# Side-chain replacements in an antibody Fv against an Hsp20/alpha crystallin family protein

Target, an Hsp20/alpha crystallin family protein from Phycisphaerae: MPIETASEGLFGHLGRGAGKMTDPLQKGFVVYSSDTWTPNVNLYETPASYFVCVDLAGVDKEKIDVEVVNQRLTLKGSRLVPSPDFPDVPGESDPAQKRARVHLMEIDHGPFSRVVELPPDANRDGIVANYRQGMLWIEIPRT

Starting Fv (residues prefixed VH or VL, numbered sequentially along each chain): VH: EVQLQQSGAELVKPGASVKLSCTASGFTFTNYIMHWVKQRPEQGLEWIGRITPSNGATRYDPKFQGKATITADTSSNSAYLQVSSLTSEDTAVYYCARHYFLDTYFDYWGQGTSVTVSS VL: DIQMTQTTSSLSASLGDRVTISCRASQDIIDFLNWYQQKPDGTVKLLIYYADDLYSGVPSRFSGSGSGTDYSLTISNLEQEDVATYFCQQHFGGIWTFGGGTKLEIK

Backbone model:
């Protein structure tokens, strides 16, 4: 499990905890105030553009909202929990033996929200977004 | 059914302006970025620019800055291209195309509008 | 500005052939490249995006390849309906640029 810190800088995020939140004070301050999770983000700078990479594996592309206002990139959407509809055991007729039991539930699901503060020379009019293979890439040209 | 219906052919005089329309149906217009593309006779495709209908933001190829103006009207699900100070070099077919905001490609194109600049 | 070059402006081939159309960028465009088909009637359709991803509904005889500055579209088992002009398009930096096009004819 990656070690992640609370949002101590402009572009921080609350990390993916093992299972549920164990102690909100240990992980920072934002997790307790909402039932939303915060996707992990990388922000890259090149001479021509900034690139933002957001880990949104399993998110329906059509449920992702991206907005830039006042140099703030806002990401919102929702991720469904992985389905618990597992195949039947062949030849097993006992309903109790067909139910799955959960031993770990660490994958964040439900509504997500993330804000990324962009440098002043980011040109929001030229944004190009691409959701591919579970990653959302956002190119923001520099002025 | 997805449609991008473009306005009819135009015959216009040099020095005038023309305004072309592209009306969308069959999809949520505000989820798409609209692009305009020029094709002169026997030549390739030239990107003119784009508009984000939900907020009106535009971007142009530098060659068309000041020459072309792209607008949109979300109440009519329409994008528009105005080309000013027409010359014979503006004689072309003009296409609109849609671009889902989380993709990088034009997945549906209008039928094109022929513009002829003639005295 | 990024220039996109398709050095072959026209190409003749026979039914069933395998043809390859090339496209070169003036700089690395990091696979930000699409391929479009324009039929003789002017209809334009997307074939390939992100250099090698096949668009939904496009026949599997179309494929894309390449990286960096050099990209290709390959049509295997050429069919009569493939008579068209093929354009590459880059979108690095939020500016879309088309190649000059390669017209494909069946002889």
């Amino acid at each position: 499990m990656p070690i992640e810190t609370a949002s101590e800088g402009l572009f921080g995020h609350l990390g993916r905890g093992a299972g549920k939140m164990t102690d909100p004070l240990q992980k920072g301050f934002v997790v307790y105030s909402s039932d939303t999770w915060t996707p992990n983000v990388n922000l890259y700078e090149t001479p021509a553009s900034y690139f933002v990479c957001v880990d949104l594996a399993g998110v329906d592309k059509e449920k992702i909202d991206v907005e830039v206002v006042n140099q703030r990139l806002t990401l919102k959407g929702s991720r469904l929990v992985p389905s618990p509809d597992f195949p039947d055991v062949p030849g097993e007729s006992d309903p109790a033996q067909k139910r799955a039991r959960v031993h770990l539930m660490e994958i964040d699901h439900g509504p997500f929200s993330r804000v990324v503060e962009l440098p002043p020379d980011a040109n929001r009019d030229g944004i190009v977004a691409n959701y591919r293979q579970g990653m959302l890439w956002i190119e923001i040209p520099r002025t | 059914e997805v449609q991008l219906q473009q306005s009819g052919a135009e015959l216009v005089k040099p020095g005038a302006s023309v305004k072309l329309s592209c009306t969308a149906s069959g999809f949520t217009f505000t989820n798409y970025i609209m692009h305009w593309v020029k094709q002169r006779p026997e030549q390739g495709l030239e990107w003119i620019g784009r508009i984000t209908p939900s907020n009106g933001a535009t971007r142009y190829d530098p060659k068309f800055q000041g020459k072309a103006t792209i607008t949109a009207d979300t109440s009519s699900n329409s994008a528009y291209l105005q080309v000013s100070s027409l010359t014979s070099e503006d004689t072309a077919v003009y296409y609109c195309a849609r671009h889902y905001f989380l993709d990088t490609y034009f997945d549906y194109w209008g039928q094109g509008t022929s513009v002829t600049v003639s005295s | 500005d990024i220039q996109m070059t398709q050095t072959t402006s026209s190409l003749s081939a026979s039914l069933g052939d395998r043809v390859t159309i090339s496209c070169r960028a003036s700089q690395d465009i990091i696979d930000f490249l699409n391929w479009y088909q324009q039929k003789p009637d002017g209809t334009v359709k997307l074939l390939i995006y992100y250099a090698d991803d096949l668009y939904s509904g496009v026949p599997s005889r179309f494929s894309g390849s390449g990286s960096g500055t050099d990209y290709s579209l390959t049509i295997s088992n050429l069919e009569q309906e493939d008579v068209a002009t093929y354009f590459c398009q880059q979108h690095f930096g939020g500016i879309w640029t088309f190649g000059g096009g390669t017209k494909l004819e069946i002889k």

All structures and effects on binding described here are computed predictions, not measurements.

## VH D103E, VL H91Y and VL F92M

In the starting design, VH D103 forms a salt bridge with target K61 and a backbone hydrogen bond with target A129, VL H91 grazes target V128 and E139, and VL F92 rests on target F51. The replacements are predicted to boost binding greatly, and this becomes the working design.

VH E103 keeps only the salt bridge, VL Y91 and VL M92 make marginal contact, and VH R50 gains a hydrogen bond to the target D125 backbone. These contacts do not readily explain so large a gain.

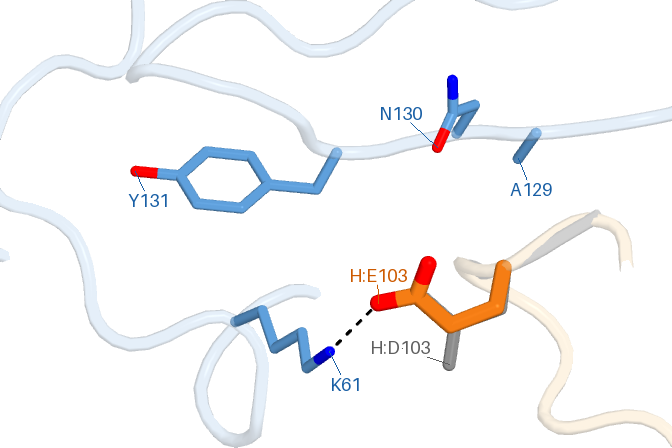
VH D103E near target K61, A129 and Y131, with the old side chain gray, the new one orange and target residues blue. Only one of the repeated predictions is pictured each time, with dashes for its possible hydrogen bonds; the text follows the consensus of the predictions, so the two can differ.

## VL I30K and VL Y50F

VL I30 lies against target F51, and VL Y50 against target R132. This pair is predicted to be strongly deleterious and is dropped.

VL F50 still meets target R132, but VL K30 finds no stable partner, and VH Y100 leaves target K61. A charged lysine may be a poor neighbor for the target's phenyl ring.

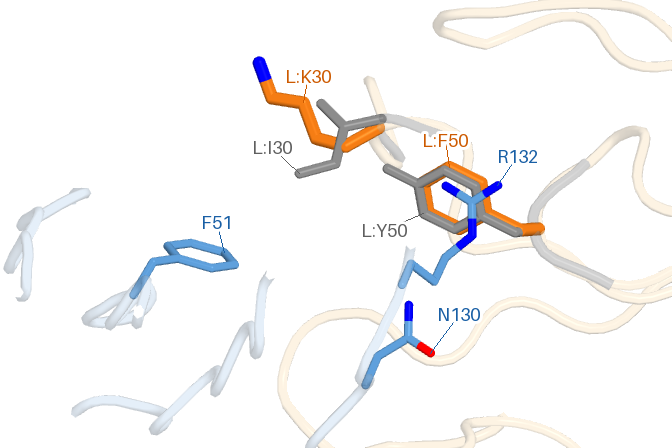
VL Y50F and VL I30K with target F51, N130 and R132.

## VH R50I, VL D53K and VL Y91L

VH R50 hydrogen-bonds to the target backbone at D125 and I127, VL D53 pairs with target R132, and VL Y91 brushes target V128 and E139. Predicted binding diminishes sharply, so the working design stands.

No reliable pose emerges. Plausibly, isoleucine cannot replace the arginine's hydrogen bonds, and lysine repels target R132.

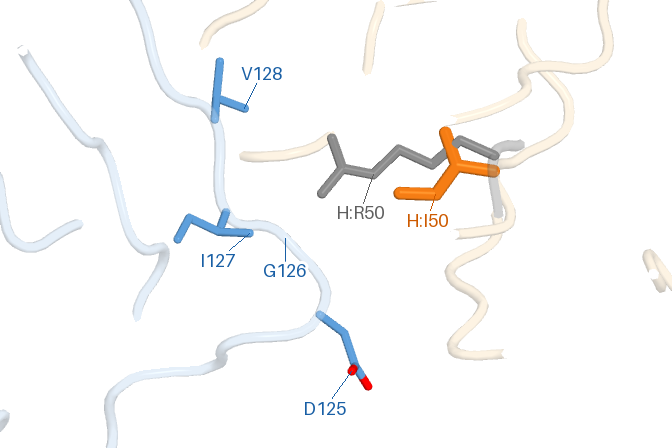
VH R50I laid onto the earlier design's pose, beside target D125 to V128.

## VL Y50E and VL G93V

VL Y50 contacts target R132, while the VL G93 backbone hydrogen-bonds to target E139. The design is predicted to be highly deleterious and is set aside.

Its placement on the target is uncertain. Valine might disfavor a loop conformation open to glycine, and glutamate removes an aromatic surface.

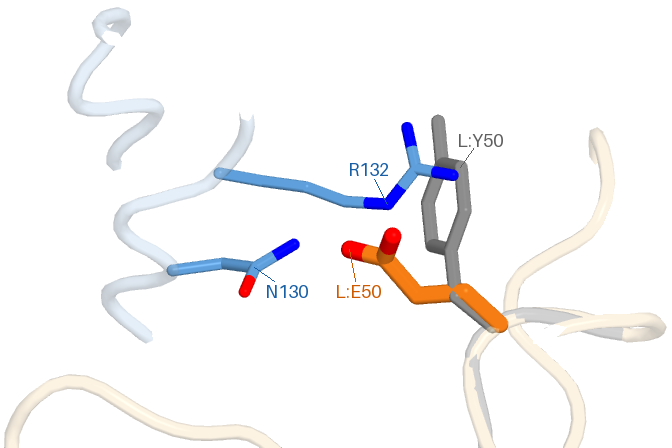
VL Y50E superimposed on the earlier pose, with target N130 and R132.

## VH N31R and VL I30L

VH N31 in CDR-H1 has no persistent target contact, and VL I30 sits on target F51. Together the replacements are predicted to be beneficial, and both enter the working design.

VH R31 forms a salt bridge with target D65 and a hydrogen bond to the target I64 backbone, whereas VL L30 only skims target F51. The arginine's reach toward an acidic strand residue is the likelier explanation, although neither replacement is tested alone.

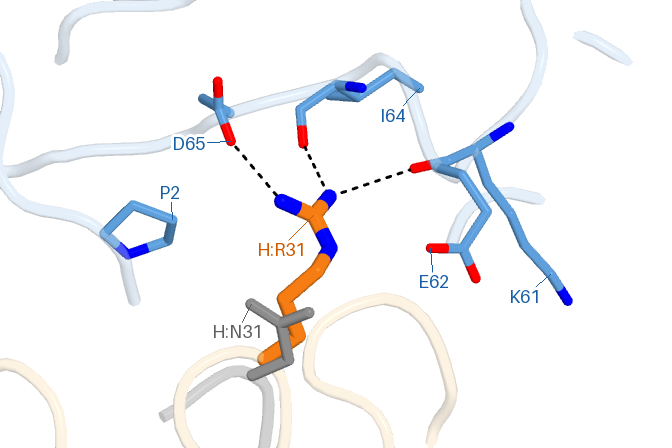
VH N31R with target K61, E62, I64 and D65.

## VH S54T, VH Y100H and VL D53W

VH S54 lacks a stable partner, VH Y100 lies on target K61 and E62 and bonds to the former's backbone, and VL D53 pairs with target R132. The combination is predicted to diminish binding and is not kept.

VH T54 stays unengaged, VH H100 shifts the hydrogen bond to target E62, and VL W53 leans on target Q133. Losing the salt bridge may outweigh gains elsewhere, including a hydrogen bond from VL Y50 to target R132.

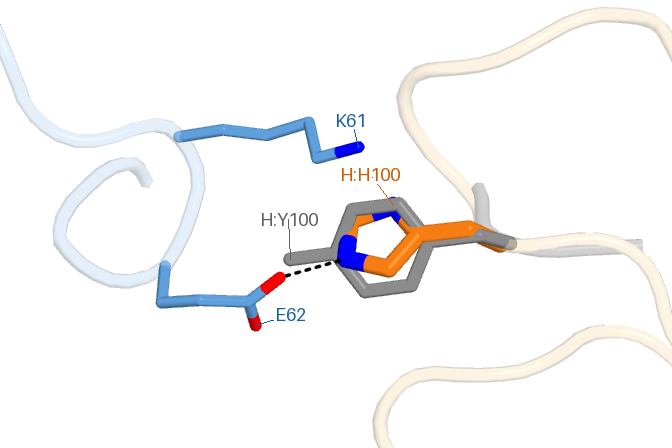
VH Y100H beside target K61 and E62.

## VH Y100F, VL D53E and VL M92W

VH Y100 bonds to the target K61 backbone, VL D53 bridges to target R132, and VL M92 grazes target E139. The predicted effect is deleterious, leaving the working design unchanged.

VL E53 preserves the salt bridge and VL W92 reaches target F51. VH F100 retains its packing but lacks the hydroxyl for the hydrogen bond, one possible cause of the decline.

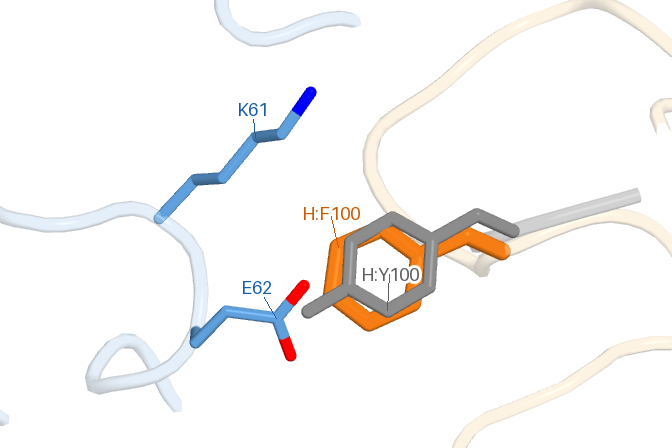
VH Y100F beside target K61 and E62.

## VH L102F and VH E103D

In CDR-H3, VH L102 nestles against target K61 and I64 and pairs backbone to backbone with target Y131, while VH E103 bridges to target K61. These replacements are predicted to boost binding and are carried forward.

VH F102 keeps the leucine's contacts and adds target V66 and L136, the restored VH D103 holds the salt bridge, and VH F101 gains target I127. The larger ring probably fills this hydrophobic patch better, though its effect cannot be separated from the aspartate's.

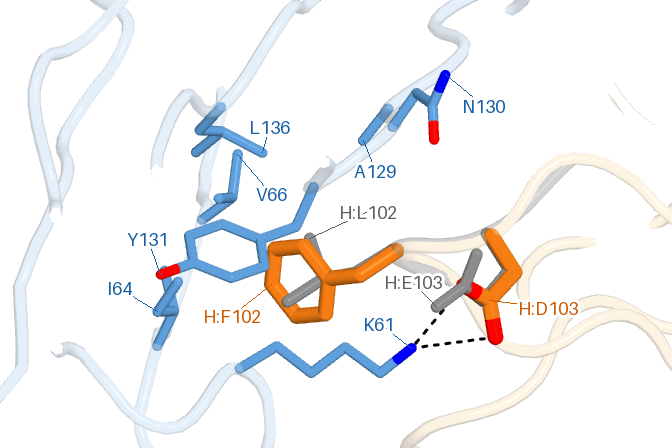
VH L102F and VH E103D among target K61, I64, V66, Y131 and L136.

## VH R59E, VL Y91K and VL G94R

VH R59 rests on target G126 and VL Y91 on target V128, while VL G94 lightly contacts target G126, V128, E139 and P141. Binding is predicted to diminish greatly, and the design is dropped.

The complex cannot be modelled with confidence. Long, charged side chains may be hard to accommodate near the nonpolar target V128 and P141.

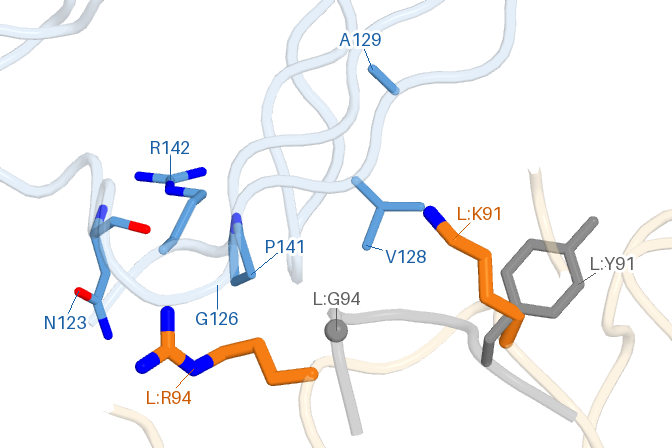
VL Y91K and VL G94R laid onto the earlier pose, near target G126, V128 and P141.

## VH R31N and VL G94L

VH R31 now bonds to the target backbone at K61, E62 and I64 and pairs with target D65; VL G94 skirts target V128 and its neighbors. The replacements are predicted to be strongly deleterious and are not adopted.

There is no dependable pose to inspect. Asparagine probably forfeits the arginine's network, and leucine may crowd CDR-L3.

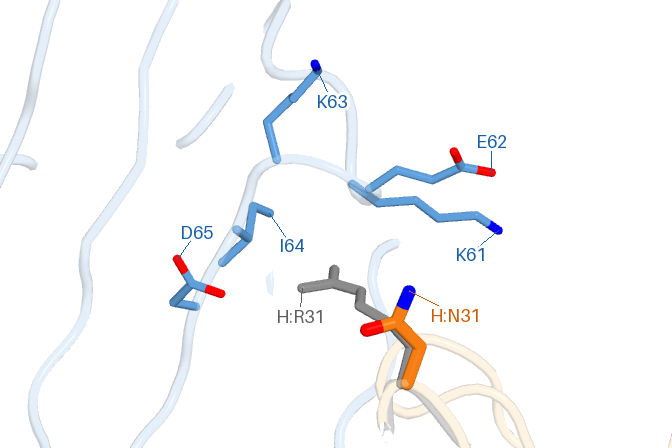
VH R31N overlaid on the earlier pose, along target K61 to D65.

## VH F101K and VL D53V

VH F101 covers target V66, I127 and A129, and VL D53 pairs with target R132. Replacing them is predicted to diminish binding, so both residues stay.

VH K101 only brushes target I64 and A129, VL V53 disengages, and VH R31 loses hydrogen bonds to the target backbone. Lost hydrophobic packing and the broken bridge to target R132 could each contribute.

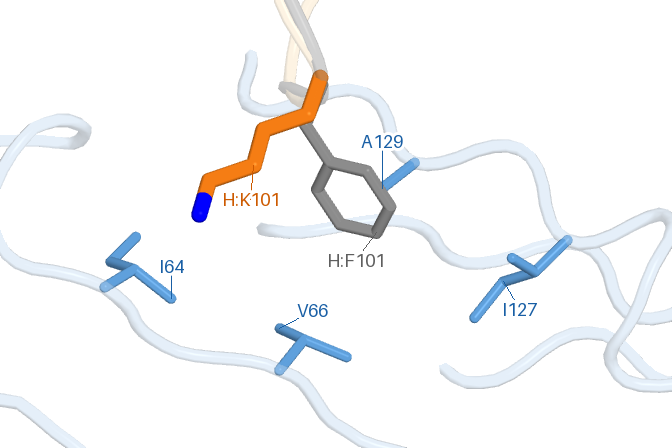
VH F101K with target I64, V66, I127 and A129.

## VL Y50S, VL G93D and VL G94L

VL Y50 lies along target R132, the VL G93 backbone bonds to target E139, and VL G94 makes glancing contacts nearby. A strongly deleterious effect is predicted, and the working design is retained.

The binding mode is unresolved. Removing both glycines may strain CDR-L3, with aspartate also bringing a like charge near target E139.

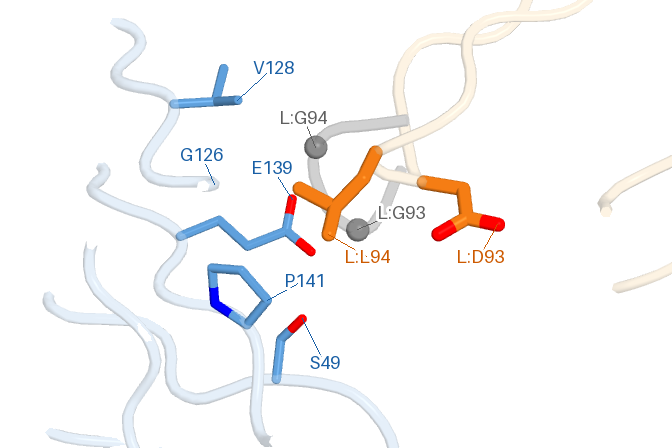
VL G94L and VL G93D near target G126, V128, E139 and P141.

## VH R59L and VH T104R

VH R59 contacts target G126, and VH T104 contacts target N130. This design is predicted to be deleterious and is discarded.

VH R104 adds packing with target V128, a hydrogen bond to target N130 and a salt bridge to target E139. However, VH L59 makes scant contact and VH R31 loses its bonds to target K61 and I64, suggesting that local gains are offset elsewhere.

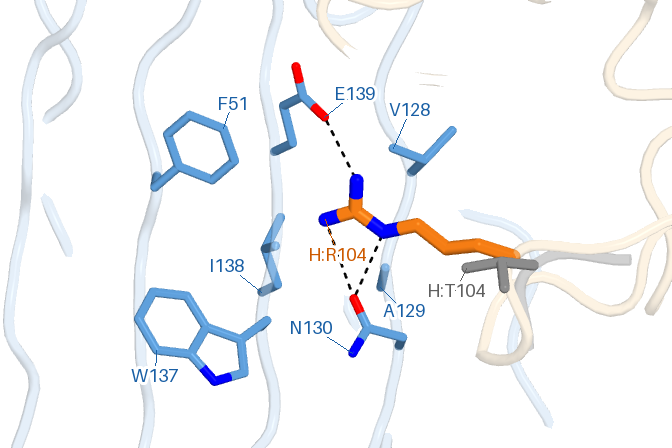
VH T104R with target V128, N130 and E139.

## VH R50K, VH F101D and VH D103E

VH R50 bonds to the target backbone at D125 and I127, VH F101 sits on target V66, I127 and A129, and VH D103 bridges to target K61. Predicted binding diminishes, and none of the replacements is kept.

VH E103 maintains the bridge, but VH K50 bonds only to target D125, and VH D101 scarcely reaches target A129. Lysine probably cannot span the backbone as a guanidinium group does, and charge again appears ill suited to the nonpolar patch.

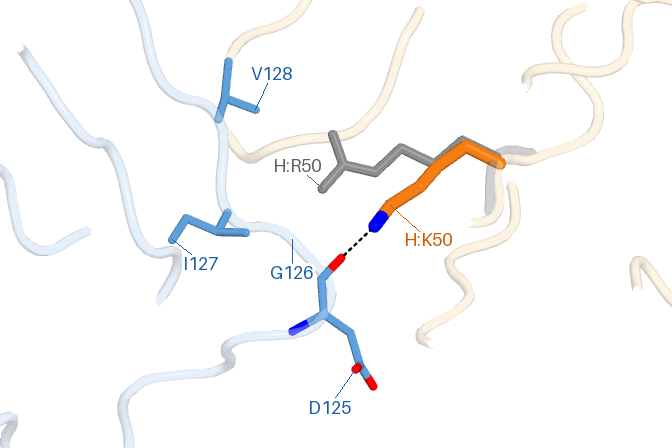
VH R50K beside target D125 to V128.

## VH T104I and VL D53E

VH T104 rests against target N130, and VL D53 pairs with target R132. The pair of replacements is predicted to be deleterious, so the working design holds.

Both interactions survive, and VH R59 gains target P141. The contacts do not explain this result.

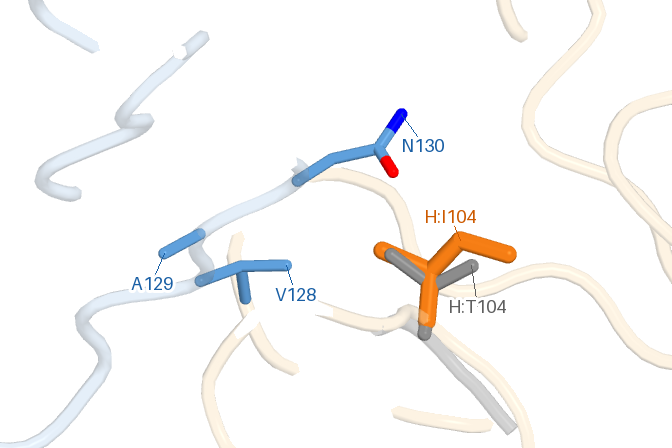
VH T104I with target V128, A129 and N130.

## VL Y50E and VL G93W

VL Y50 leans on target R132, and VL G93 hydrogen-bonds through its backbone to target E139. The replacements are predicted to diminish binding severely and are rejected.

VL E50 contacts target R132 without forming a salt bridge, and VL W93 trades the hydrogen bond for packing with target F51. Losing either the tyrosine ring or the glycine's flexibility could be responsible.

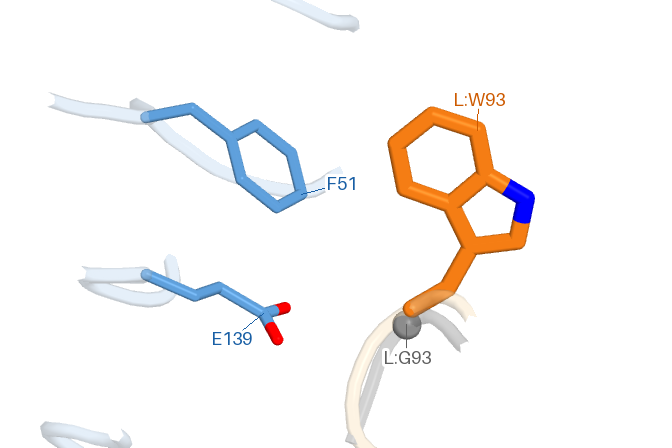
VL G93W near target F51 and E139, with the old binder laid onto the new pose.

## VH R50H, VH D103Y and VL Y91W

VH R50 engages the target backbone at D125 and I127, VH D103 pairs with target K61, and VL Y91 lies on target V128. The combination is predicted to be deleterious and is not carried forward.

VH H50 merely grazes target D125, VH Y103 swaps the salt bridge for packing and a hydrogen bond with target K61, and VL W91 still meets target V128. Histidine's shorter reach and the missing charge pair are plausible causes.

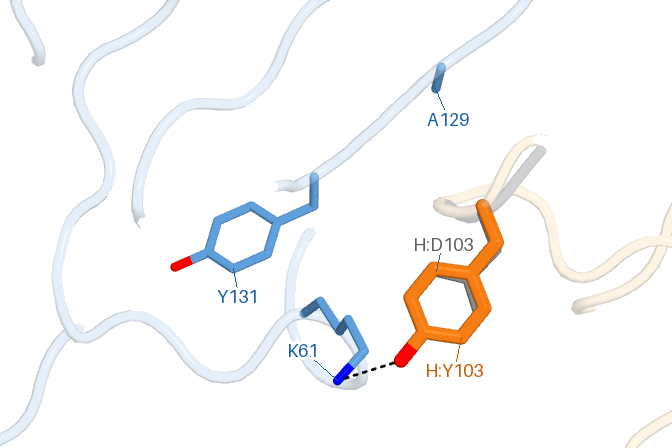
VH D103Y with target K61, A129 and Y131.

## VH N31R, VH L102F, VL I30L, VL H91Y and VL F92M combined

The best design overall differs from the start by these replacements, VH position 103 having returned to aspartate. Its interface is modelled confidently, and it is predicted to bind far better than the starting Fv.

Final sequence: VH: EVQLQQSGAELVKPGASVKLSCTASGFTFTRYIMHWVKQRPEQGLEWIGRITPSNGATRYDPKFQGKATITADTSSNSAYLQVSSLTSEDTAVYYCARHYFFDTYFDYWGQGTSVTVSS VL: DIQMTQTTSSLSASLGDRVTISCRASQDILDFLNWYQQKPDGTVKLLIYYADDLYSGVPSRFSGSGSGTDYSLTISNLEQEDVATYFCQQYMGGIWTFGGGTKLEIK

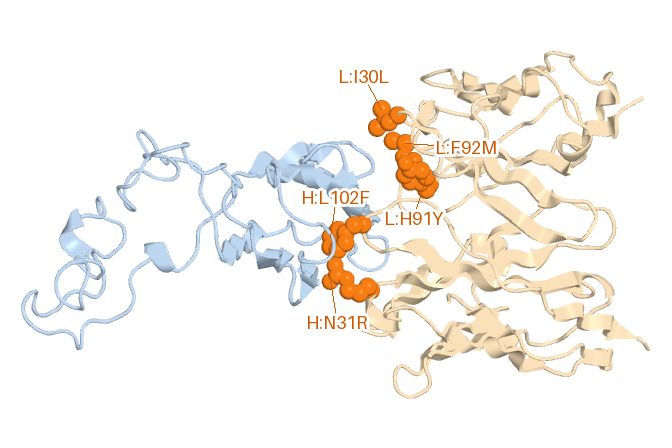
The whole final complex, with the target pale blue, the binder pale orange and side chains that differ from the start as orange spheres.

The predictions favor an aromatic CDR-H3 core, with VH F101 and VH F102 covering target I64, V66, I127, A129 and L136. Around it, they favor arginines that reach the target backbone: VH R31 along the target K61–I64 loop, where it also pairs with target D65, and VH R50 at target D125 and I127. Acidic residues complement the target's basic ones, VH D103 facing target K61 and VL D53 facing target R132, supported by VH Y100 and VL Y50 respectively.

Designs fare worse in the predictions when they put charge at VH 101, shorten VH R50, enlarge VH T104, remove the acid at VL 53 or replace VL G93 or VL G94, even when new contacts appear. Because every design combines replacements, each preference for a single position remains an inference.